A proline in a loop of the target, a bacterial response regulatory domain-containing protein, sits directly against the first helix of an 82-residue minibinder. Beside that loop runs a helical stretch of the target, acidic at one end and hydrophobic at the other.

Target sequence: MNKTTPERILYVEDDEDIREIAQLSLEMVGGFTVLLCDSGEQALEQIGAFQPDLILLDVMMPGMDGPSTLTALRQQPEWAQTPVAFMTAKIQPQEIAAYKAMGALDVIAKPFDPIQLPEQIKAIWQLSRQPSA

Starting binder: DEEKIEIIEQAIKLLEFRFKKAGFYVDVEYNEDESIVTIEIYGASLEEIMKELKKIFDPDVLKRILKLLLKNAKKVIIEAKQ

The two are predicted to dock like this:
């Protein structure tokens, strides 16, 4: 049985206010179950207990940035196929292509629209569920 | 502060969504230069607005949005309009 929408969203974001906006957006507007992590390290520690369907990674974070977090997550076989999207202010075509080459399924522009973010996540999920045939 | 402006604008969108979901019409003005957010709520009494703020089944979502606005703006004005 395939899910038609994701249920459990992990979002890694170092800014406290952006985390609160995202939590309100994803829970209230989207109806998702959400875990907000303040760092890549926290995400690595908590992902096993949380079991996300989809992961959002801010690209620019102090210390362990979004790409580094993705690399570390992909070293765990359980998370090798989990859909990931980067969150970034840099949305030029060449930059988007680079993030997708790193293994992100899609890129979401920051600042994000908190009303539209849940639908963007559902669209990314649908991409990840496309049949191979 | 551009980061604060972005947070305020996002919080305003969430606030408008939350009030619309509760059946209220709202008009929000954001004066960036003075850092003042004015929230005008139409078709509701002050008592109806306060009831929504106290709604236990909405885990204080509206209060969380207002806290974001108060943290990032210098002033938030709420007016009930007819």
């Amino acid at each position: 049985m395939n899910k038609t929408t994701p249920e459990r969203i992990l979002y890694v974001e170092d800014d406290e206010d952006i985390r609160e906006i995202a939590q309100l957006s994803l829970e209230m507007v989207g109806g998702f179950t959400v875990l907000l992590c303040d760092s890549g390290e926290q995400a690595l520690e908590q992902i096993g207990a949380f079991q996300p369907d989809l992961i959002l990674l801010d690209v620019m974070m102090p210390g362990m940035d979004g790409p580094s977090t993705l690399t570390a997550l992909r070293q765990q076989p359980e998370w090798a196929q989990t859909p990931v999207a980067f969150m970034t202010a840099k949305i030029q075509p060449q930059e988007i292509a680079a993030y997708k080459a790193m293994g992100a399924l899609d890129v979401i522009a920051k600042p994000f629209d908190p009303i539209q973010l849940p639908e963007q996540i559902k669209a990314i999920w649908q991409l990840s569920r496309q049949p191979s045939a | 502060d551009e980061e604060k402006i972005e947070i305020i604008e996002q919080a305003i969108k969430l606030l408008e969504f939350r009030f619309k979901k509760a059946g209220f019409y709202v008009d929000v003005e954001y004066n960036e230069d003075e850092s003042i957010v004015t929230i005008e709520i139409y078709g509701a009494s002050l008592e109806e607005i306060m009831k929504e703020l106290k709604k236990i089944f909405d885990p204080d979502v509206l209060k969380r949005i207002l806290k974001l606005l108060l943290k990032n703006a210098k002033k938030v004005i709420i007016e009930a309009k007819q």

All structures and binding outcomes here are computed predictions, not measurements.

The proline is the target's Pro114, and the binder meets it with Gln10, Lys13 and Leu14. Further along helix 1, binder Phe17 and Arg18 reach the hydrophobic patch around target Met28, while helix 3 faces the target's acidic Glu16, Asp17 and Glu20. Each round mutates the baseline, the best design so far, and is judged against it.

Round 1 makes R64W, and the complex is predicted to be much less stable. On helix 3, binder Arg64 forms a salt bridge with target Glu20 and rests on Leu24. Tryptophan touches target Gln23 and Leu24 but loses the bridge, and binder Val61 leaves target Met28. The large, rigid ring may disturb how this helix sits.

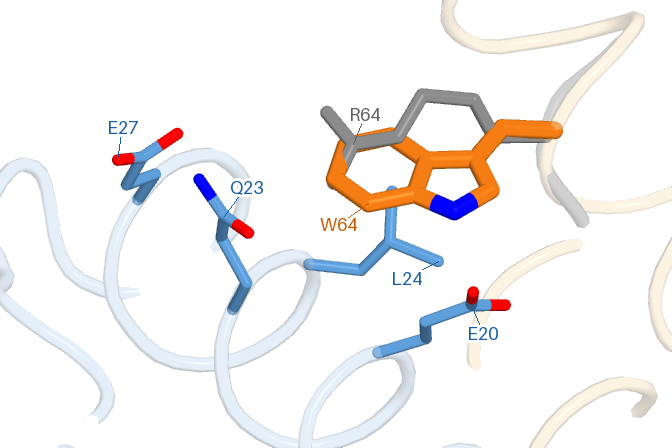
R64W, with the old side chain in gray, the new one in orange, and target Glu20, Gln23, Leu24 and Glu27 in blue. Here and below, any dashes link polar atoms that lie close in one sampled model; some don't hold up in repeat predictions, and the text doesn't count them.

In round 2, K13N/L14W/V61I/K71N appears to leave the modelled binder far worse at binding. No reliable placement emerges for the mutant. It removes the lysines that pair with target Asp113, Glu16 and Asp17, and enlarges binder Leu14 at the centre of the interface. Either change could contribute.

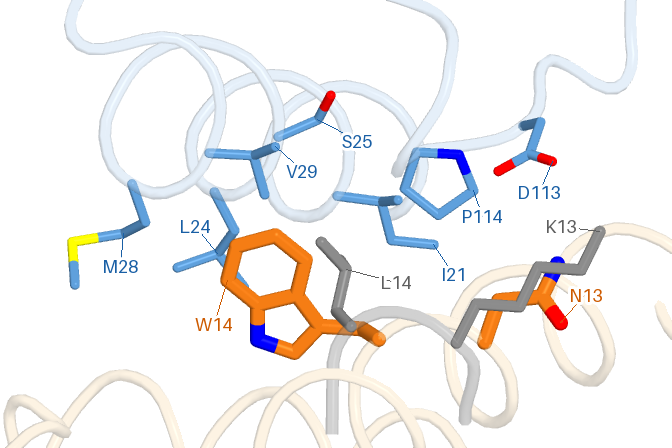
L14W and K13N near target Ile21, Leu24, Met28, Asp113 and Pro114.

Round 3 tries Q10I/K13T/K71Y/N72P, and predicted binding deteriorates sharply. The original residues all make polar contacts, with target Phe112, Asp113, Glu16 or Asp17. The new geometry is uncertain, but those bonds are at risk, and proline may distort the binder's helix 3.

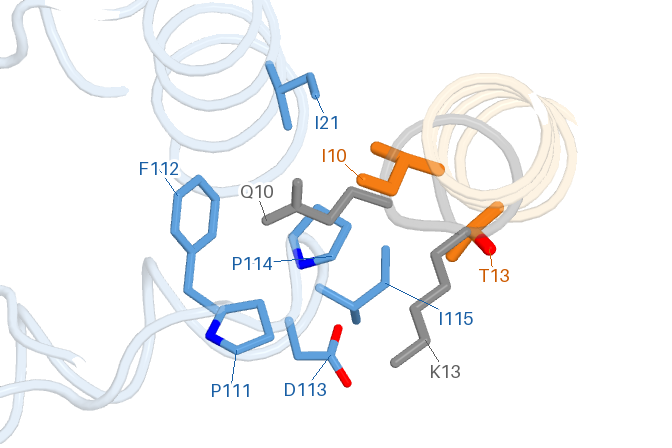
Q10I and K13T beside target Ile21 and the loop from Pro111 to Ile115.

Adding Q10I alone in round 4 is expected to make binding much weaker. Binder Gln10 lies against target Ile21 and Pro114 and hydrogen-bonds to the backbone of Phe112. Isoleucine touches the same residues but cannot make that bond, which suggests that packing alone is insufficient here.

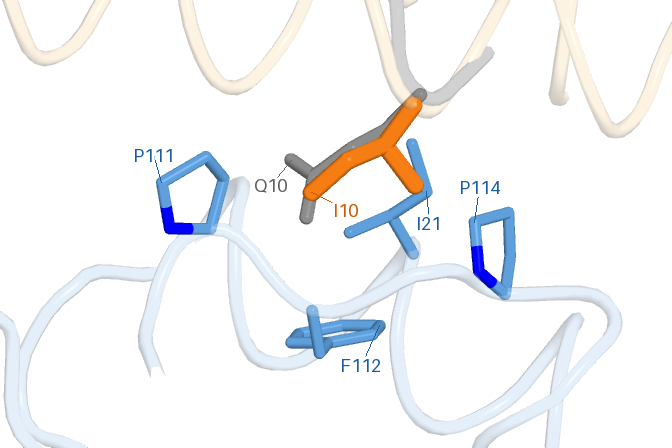
Q10I among target Ile21, Pro111, Phe112 and Pro114.

Following E6R/A11N/I65L/L68Q in round 5, the computed complex is far less stable, and its arrangement is unresolved. In the baseline, binder Ala11 grazes target Ile21, and binder Leu68 covers target Asp17, Glu20 and Ile21. Polar amides may be poor neighbours for that isoleucine, though no single mutation can be blamed.

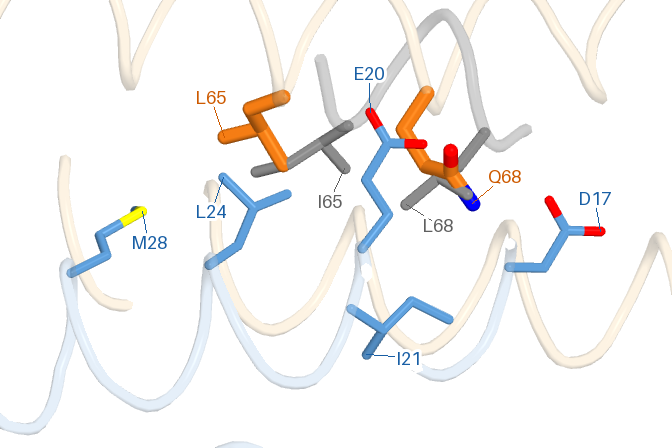
L68Q and I65L facing target Asp17, Glu20, Ile21, Leu24 and Met28.

Round 6 introduces E6W/A11V/L14S/R64K, which leaves the binder much worse at binding in this model. Binder Leu14 normally nestles among target Ile21, Leu24, Ser25, Met28 and Pro114. Serine is probably too small and polar for that space, but there is no dependable structure to confirm it.

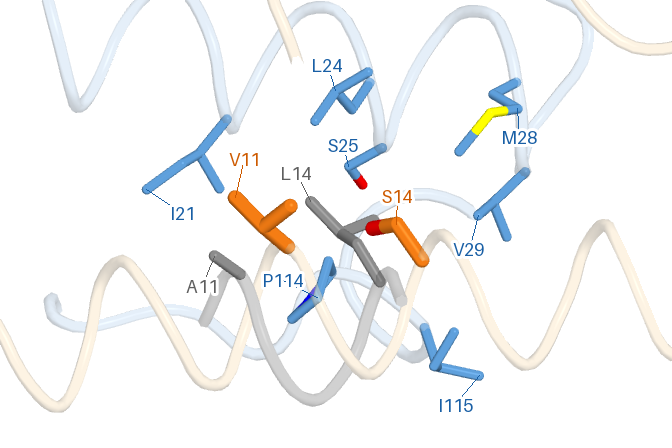
L14S and A11V with target Ile21, Leu24, Ser25, Met28 and Pro114.

For I7W in round 7, the takeaway is a steep fall in predicted binding. Binder Ile7 sits on target Asp17 and Ile18, whereas tryptophan shifts to Ile18 and Ile21. Binder Lys71 and Asn72 lose their respective bonds to target Glu16 and Asp17, and binder Phe17 leaves target Met28. Extra bulk here seems to unsettle both contacting helices.

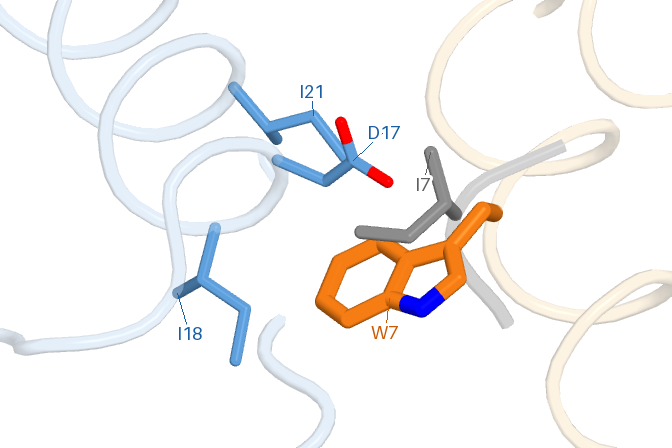
I7W against target Asp17, Ile18 and Ile21.

Round 8 adds V61W/L68V/K71V/N72R, which is expected to weaken binding. Of the target residues under binder Leu68, valine keeps only Glu20. Binder Val71 loses the lysine's salt bridges, and Trp61 keeps target Met28 but not Leu24. New salt bridges, from binder Arg72 to target Asp17 and binder Arg64 to target Glu27, apparently fail to compensate.

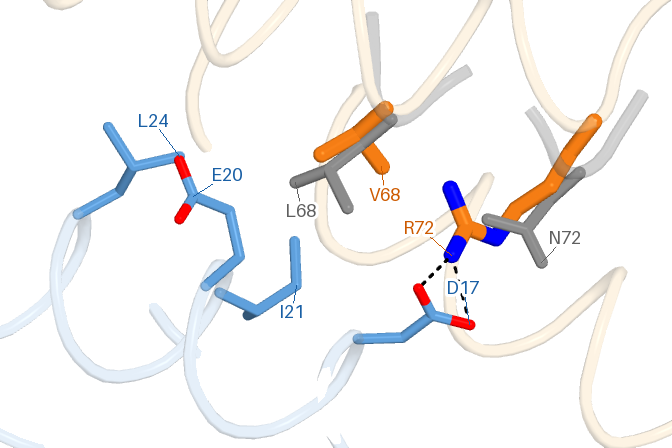
L68V and N72R near target Asp17, Glu20, Ile21 and Leu24.

With E6I/K13I/L14W/N72E in round 9, the modelled complex is much less stable. Its contacts cannot be assigned with confidence. Possible causes include removing the salt bridge to target Asp113, crowding the space around binder Leu14, and replacing the hydrogen-bond partner of target Asp17 with a like charge.

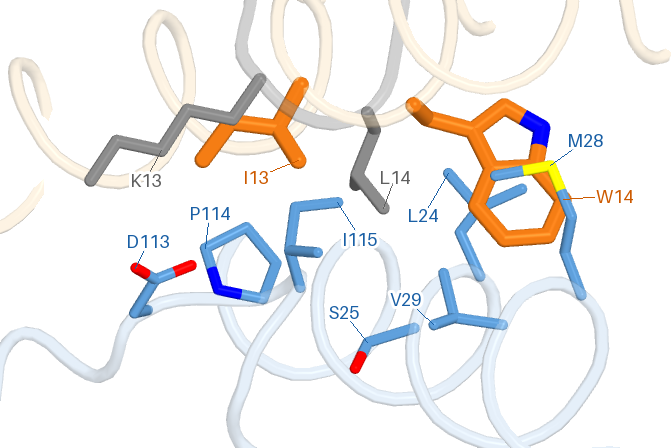
L14W and K13I overlaid on the baseline's pose, with target Leu24, Met28, Asp113 and Pro114.

In round 10, L68N appears to make the modelled binder far poorer at binding. The polar asparagine only brushes target Asp17, Glu20 and Ile21, where leucine packs, and binder Asn72 loses its hydrogen bond to target Asp17. Close packing here probably steadies helix 3.

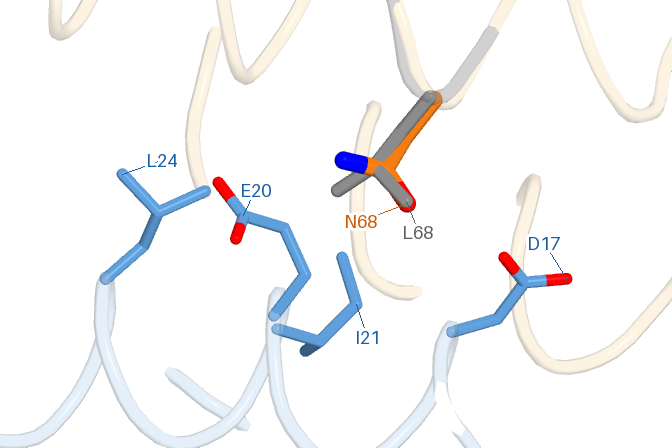
L68N opposite target Asp17, Glu20, Ile21 and Leu24.

Round 11 tries L68H, and predicted binding deteriorates. Histidine retains leucine's partners and hydrogen-bonds to target Glu20, which also gains a salt bridge from binder Lys67. However, binder Lys71 and Asn72 lose their respective bonds to target Glu16 and Asp17. The retained packing may explain why histidine costs less than asparagine.

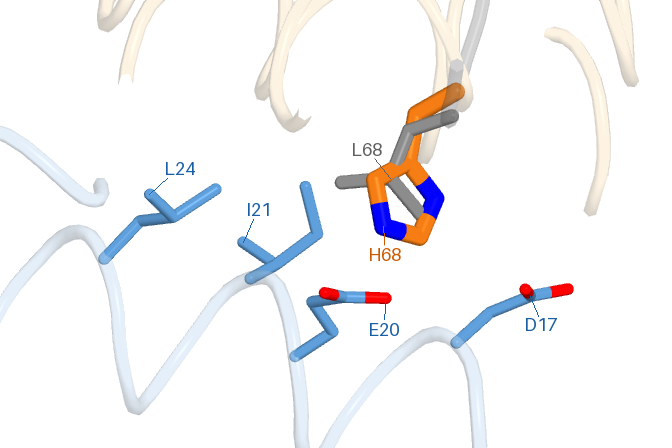
L68H opposite target Asp17, Glu20, Ile21 and Leu24.

Adding E6L/Q10L/L15I/F17K in round 12 is predicted to make binding far weaker. The mutant has no trustworthy docked position, so any explanation rests on chemistry. Binder Leu10 cannot reproduce glutamine's hydrogen bond, and Lys17 puts a charge where phenylalanine meets the target's nonpolar Met28, Val29 and Ile115.

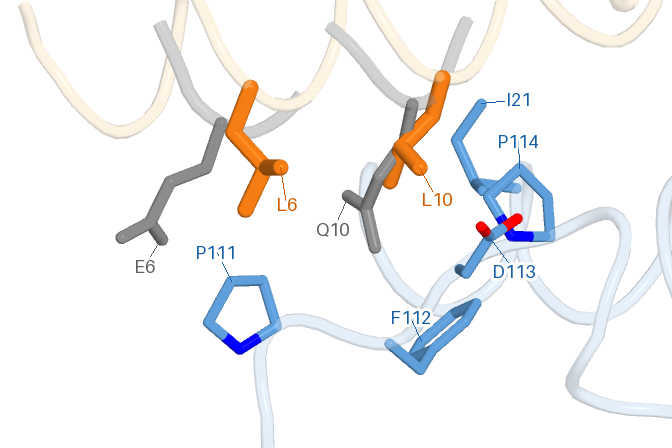
Q10L and E6L by target Ile21, Pro111, Phe112 and Pro114.

Following Q10Y/F17W/R18W/R64K in round 13, the predicted complex is about equally stable. Binder Tyr10 preserves the hydrogen bond to the target's Phe112 backbone and also reaches Pro111. The tryptophans keep their predecessors' partners. Binder Lys64 touches target Glu20 without a salt bridge, and binder Leu14 leaves target Ser25. The mutations may be neutral or may offset one another, and none is kept.

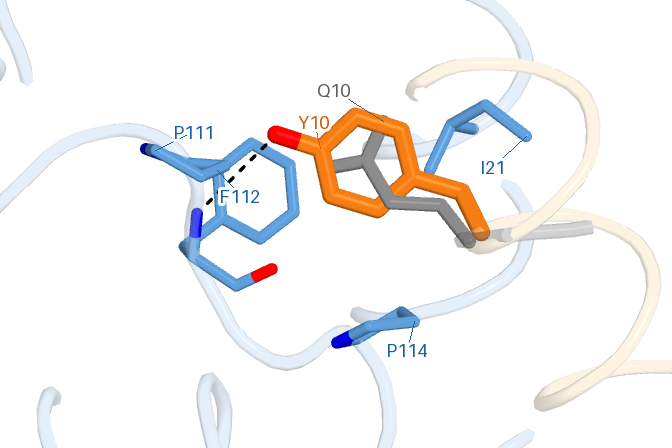
Q10Y among target Ile21, Pro111, Phe112 and Pro114.

Round 14 brings I7R/K13Y/L68A/K71R, leaving the binder much worse at binding in the model. How the mutant would sit is unclear. Binder Tyr13 cannot form a salt bridge with target Asp113, and binder Ala68 is probably too short to replace leucine's packing.

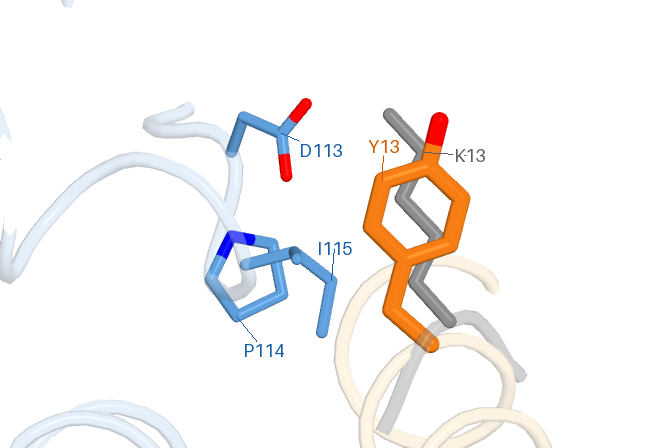
K13Y overlaid on the baseline's pose, with target Asp113, Pro114 and Ile115.

For R64H in round 15, predicted binding holds roughly steady, and the baseline is unchanged. Histidine stays on target Leu24 but gives up the salt bridge to Glu20. That bridge therefore looks dispensable, and tryptophan's penalty in round 1 more likely reflects its size or shape.

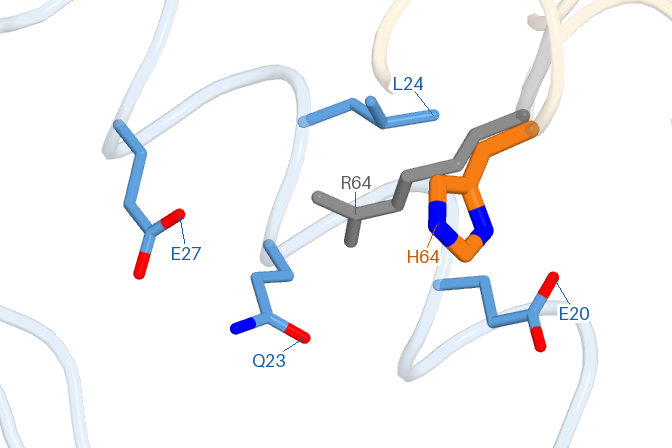
R64H beside target Glu20, Gln23, Leu24 and Glu27.

Adding R18F in round 16 is expected to make binding tighter, and this mutant becomes the baseline. Both side chains lie on target Met28, but an uncharged aromatic ring plausibly suits methionine better. Binder Leu14 and Phe17 both lose contact with that methionine, and Leu14 also leaves target Ser25, so the contacts alone do not explain the gain.

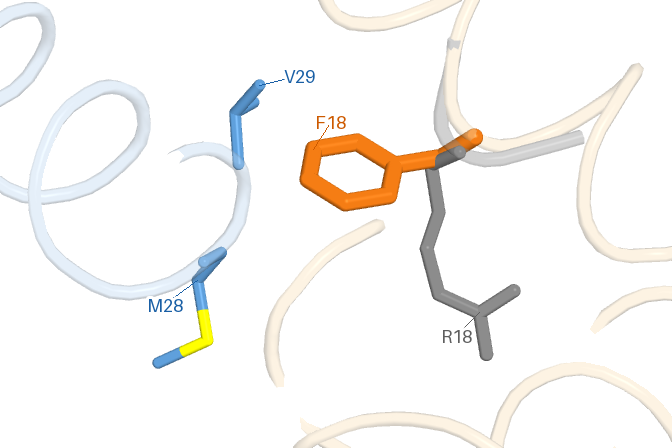
R18F next to target Met28 and Val29.

With Q10N/A11W/F17Q/D58P in round 17, the computed complex is far less stable, with no well-defined arrangement. Binder Asn10 may be too short to reach the target backbone, Trp11 may crowd target Ile21, and binder Gln17 offers little to target Val29 and Ile115. Proline also replaces binder Asp58, a loop residue that touches target Met28 in this baseline.

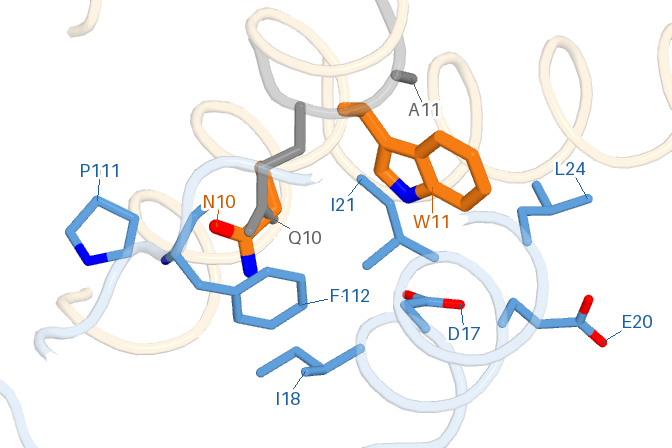
Q10N and A11W near target Ile18, Ile21, Leu24, Pro111 and Phe112.

In round 18, E6N/F17Y/F19T/V28A appears to leave the modelled binder better at binding, and the whole set is carried forward. Binder Asn6 still touches target Pro111, and binder Tyr17 still rests on target Val29 and Ile115. Binder positions 19 and 28 make no lasting target contact before or after. Elsewhere, binder Phe18 gains target Val29, and binder Phe57 gains target Met28. The binder may settle more closely onto the hydrophobic patch, though which mutation is responsible is unknown.

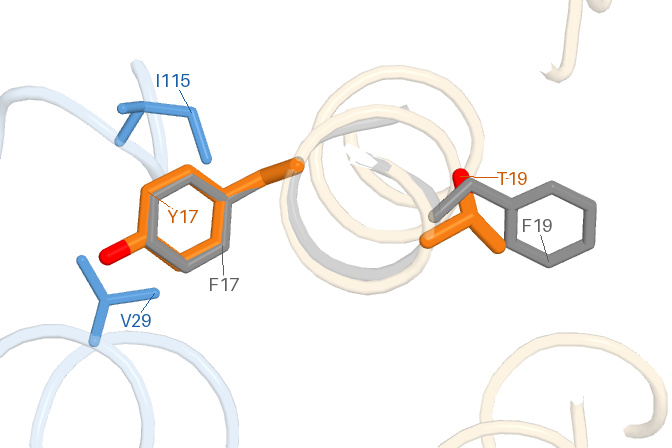
F17Y and F19T with target Val29 and Ile115.

Round 19 tries Y17F/F18R/T19F/A28V, and predicted binding deteriorates, so the baseline stands. These reversions restore the starting binder except for Asn6. Binder Leu14 and Phe17 regain target Met28, but binder Phe57 and Asp58 lose it, and Arg18 misses target Val29. E6N alone therefore does not account for the accumulated gain.

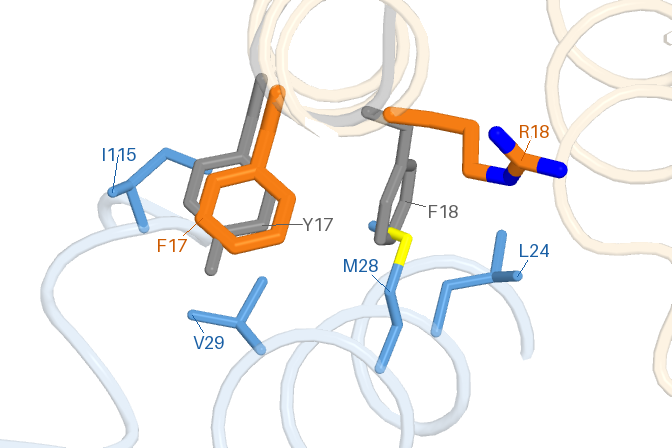
Y17F and F18R near target Leu24, Met28, Val29 and Ile115.

The best design is that of round 18. It carries E6N/F17Y/R18F/F19T/V28A, has a confidently modelled interface, and is predicted to bind far better than the starting binder.

Final binder: DEEKINIIEQAIKLLEYFTKKAGFYVDAEYNEDESIVTIEIYGASLEEIMKELKKIFDPDVLKRILKLLLKNAKKVIIEAKQ

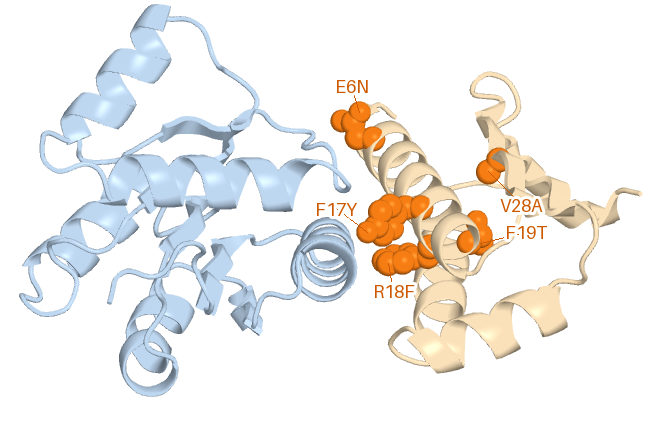
The final complex, with the target in pale blue, the binder in pale orange, and side chains that differ from the start as orange spheres.

Against this target, the predictions favor aliphatic side chains at the centre of the interface: binder Ile7, Leu14 and Leu68, gathered around target Ile18, Ile21 and Leu24. Single mutations support positions 7 and 68, while Leu14 is tested only in combinations. Binder position 10 appears to need a hydrogen bond to the target's Phe112 backbone, which glutamine or tyrosine can supply. Over target Met28, Val29 and Ile115, the predictions favor aromatic residues at binder positions 17 and 18, with the clearest evidence for Phe18.

At the edges, the best design keeps binder Lys13 against target Asp113, and binder Lys71 and Asn72 against the acidic patch of target Glu16 and Asp17, although their individual worth is untested. Binder position 64 accepts arginine or histidine on target Leu24. The changes to avoid, on these predictions, are tryptophan at binder position 7 or 64, a polar replacement for Leu68, and a side chain at position 10 that cannot hydrogen-bond to the target's loop.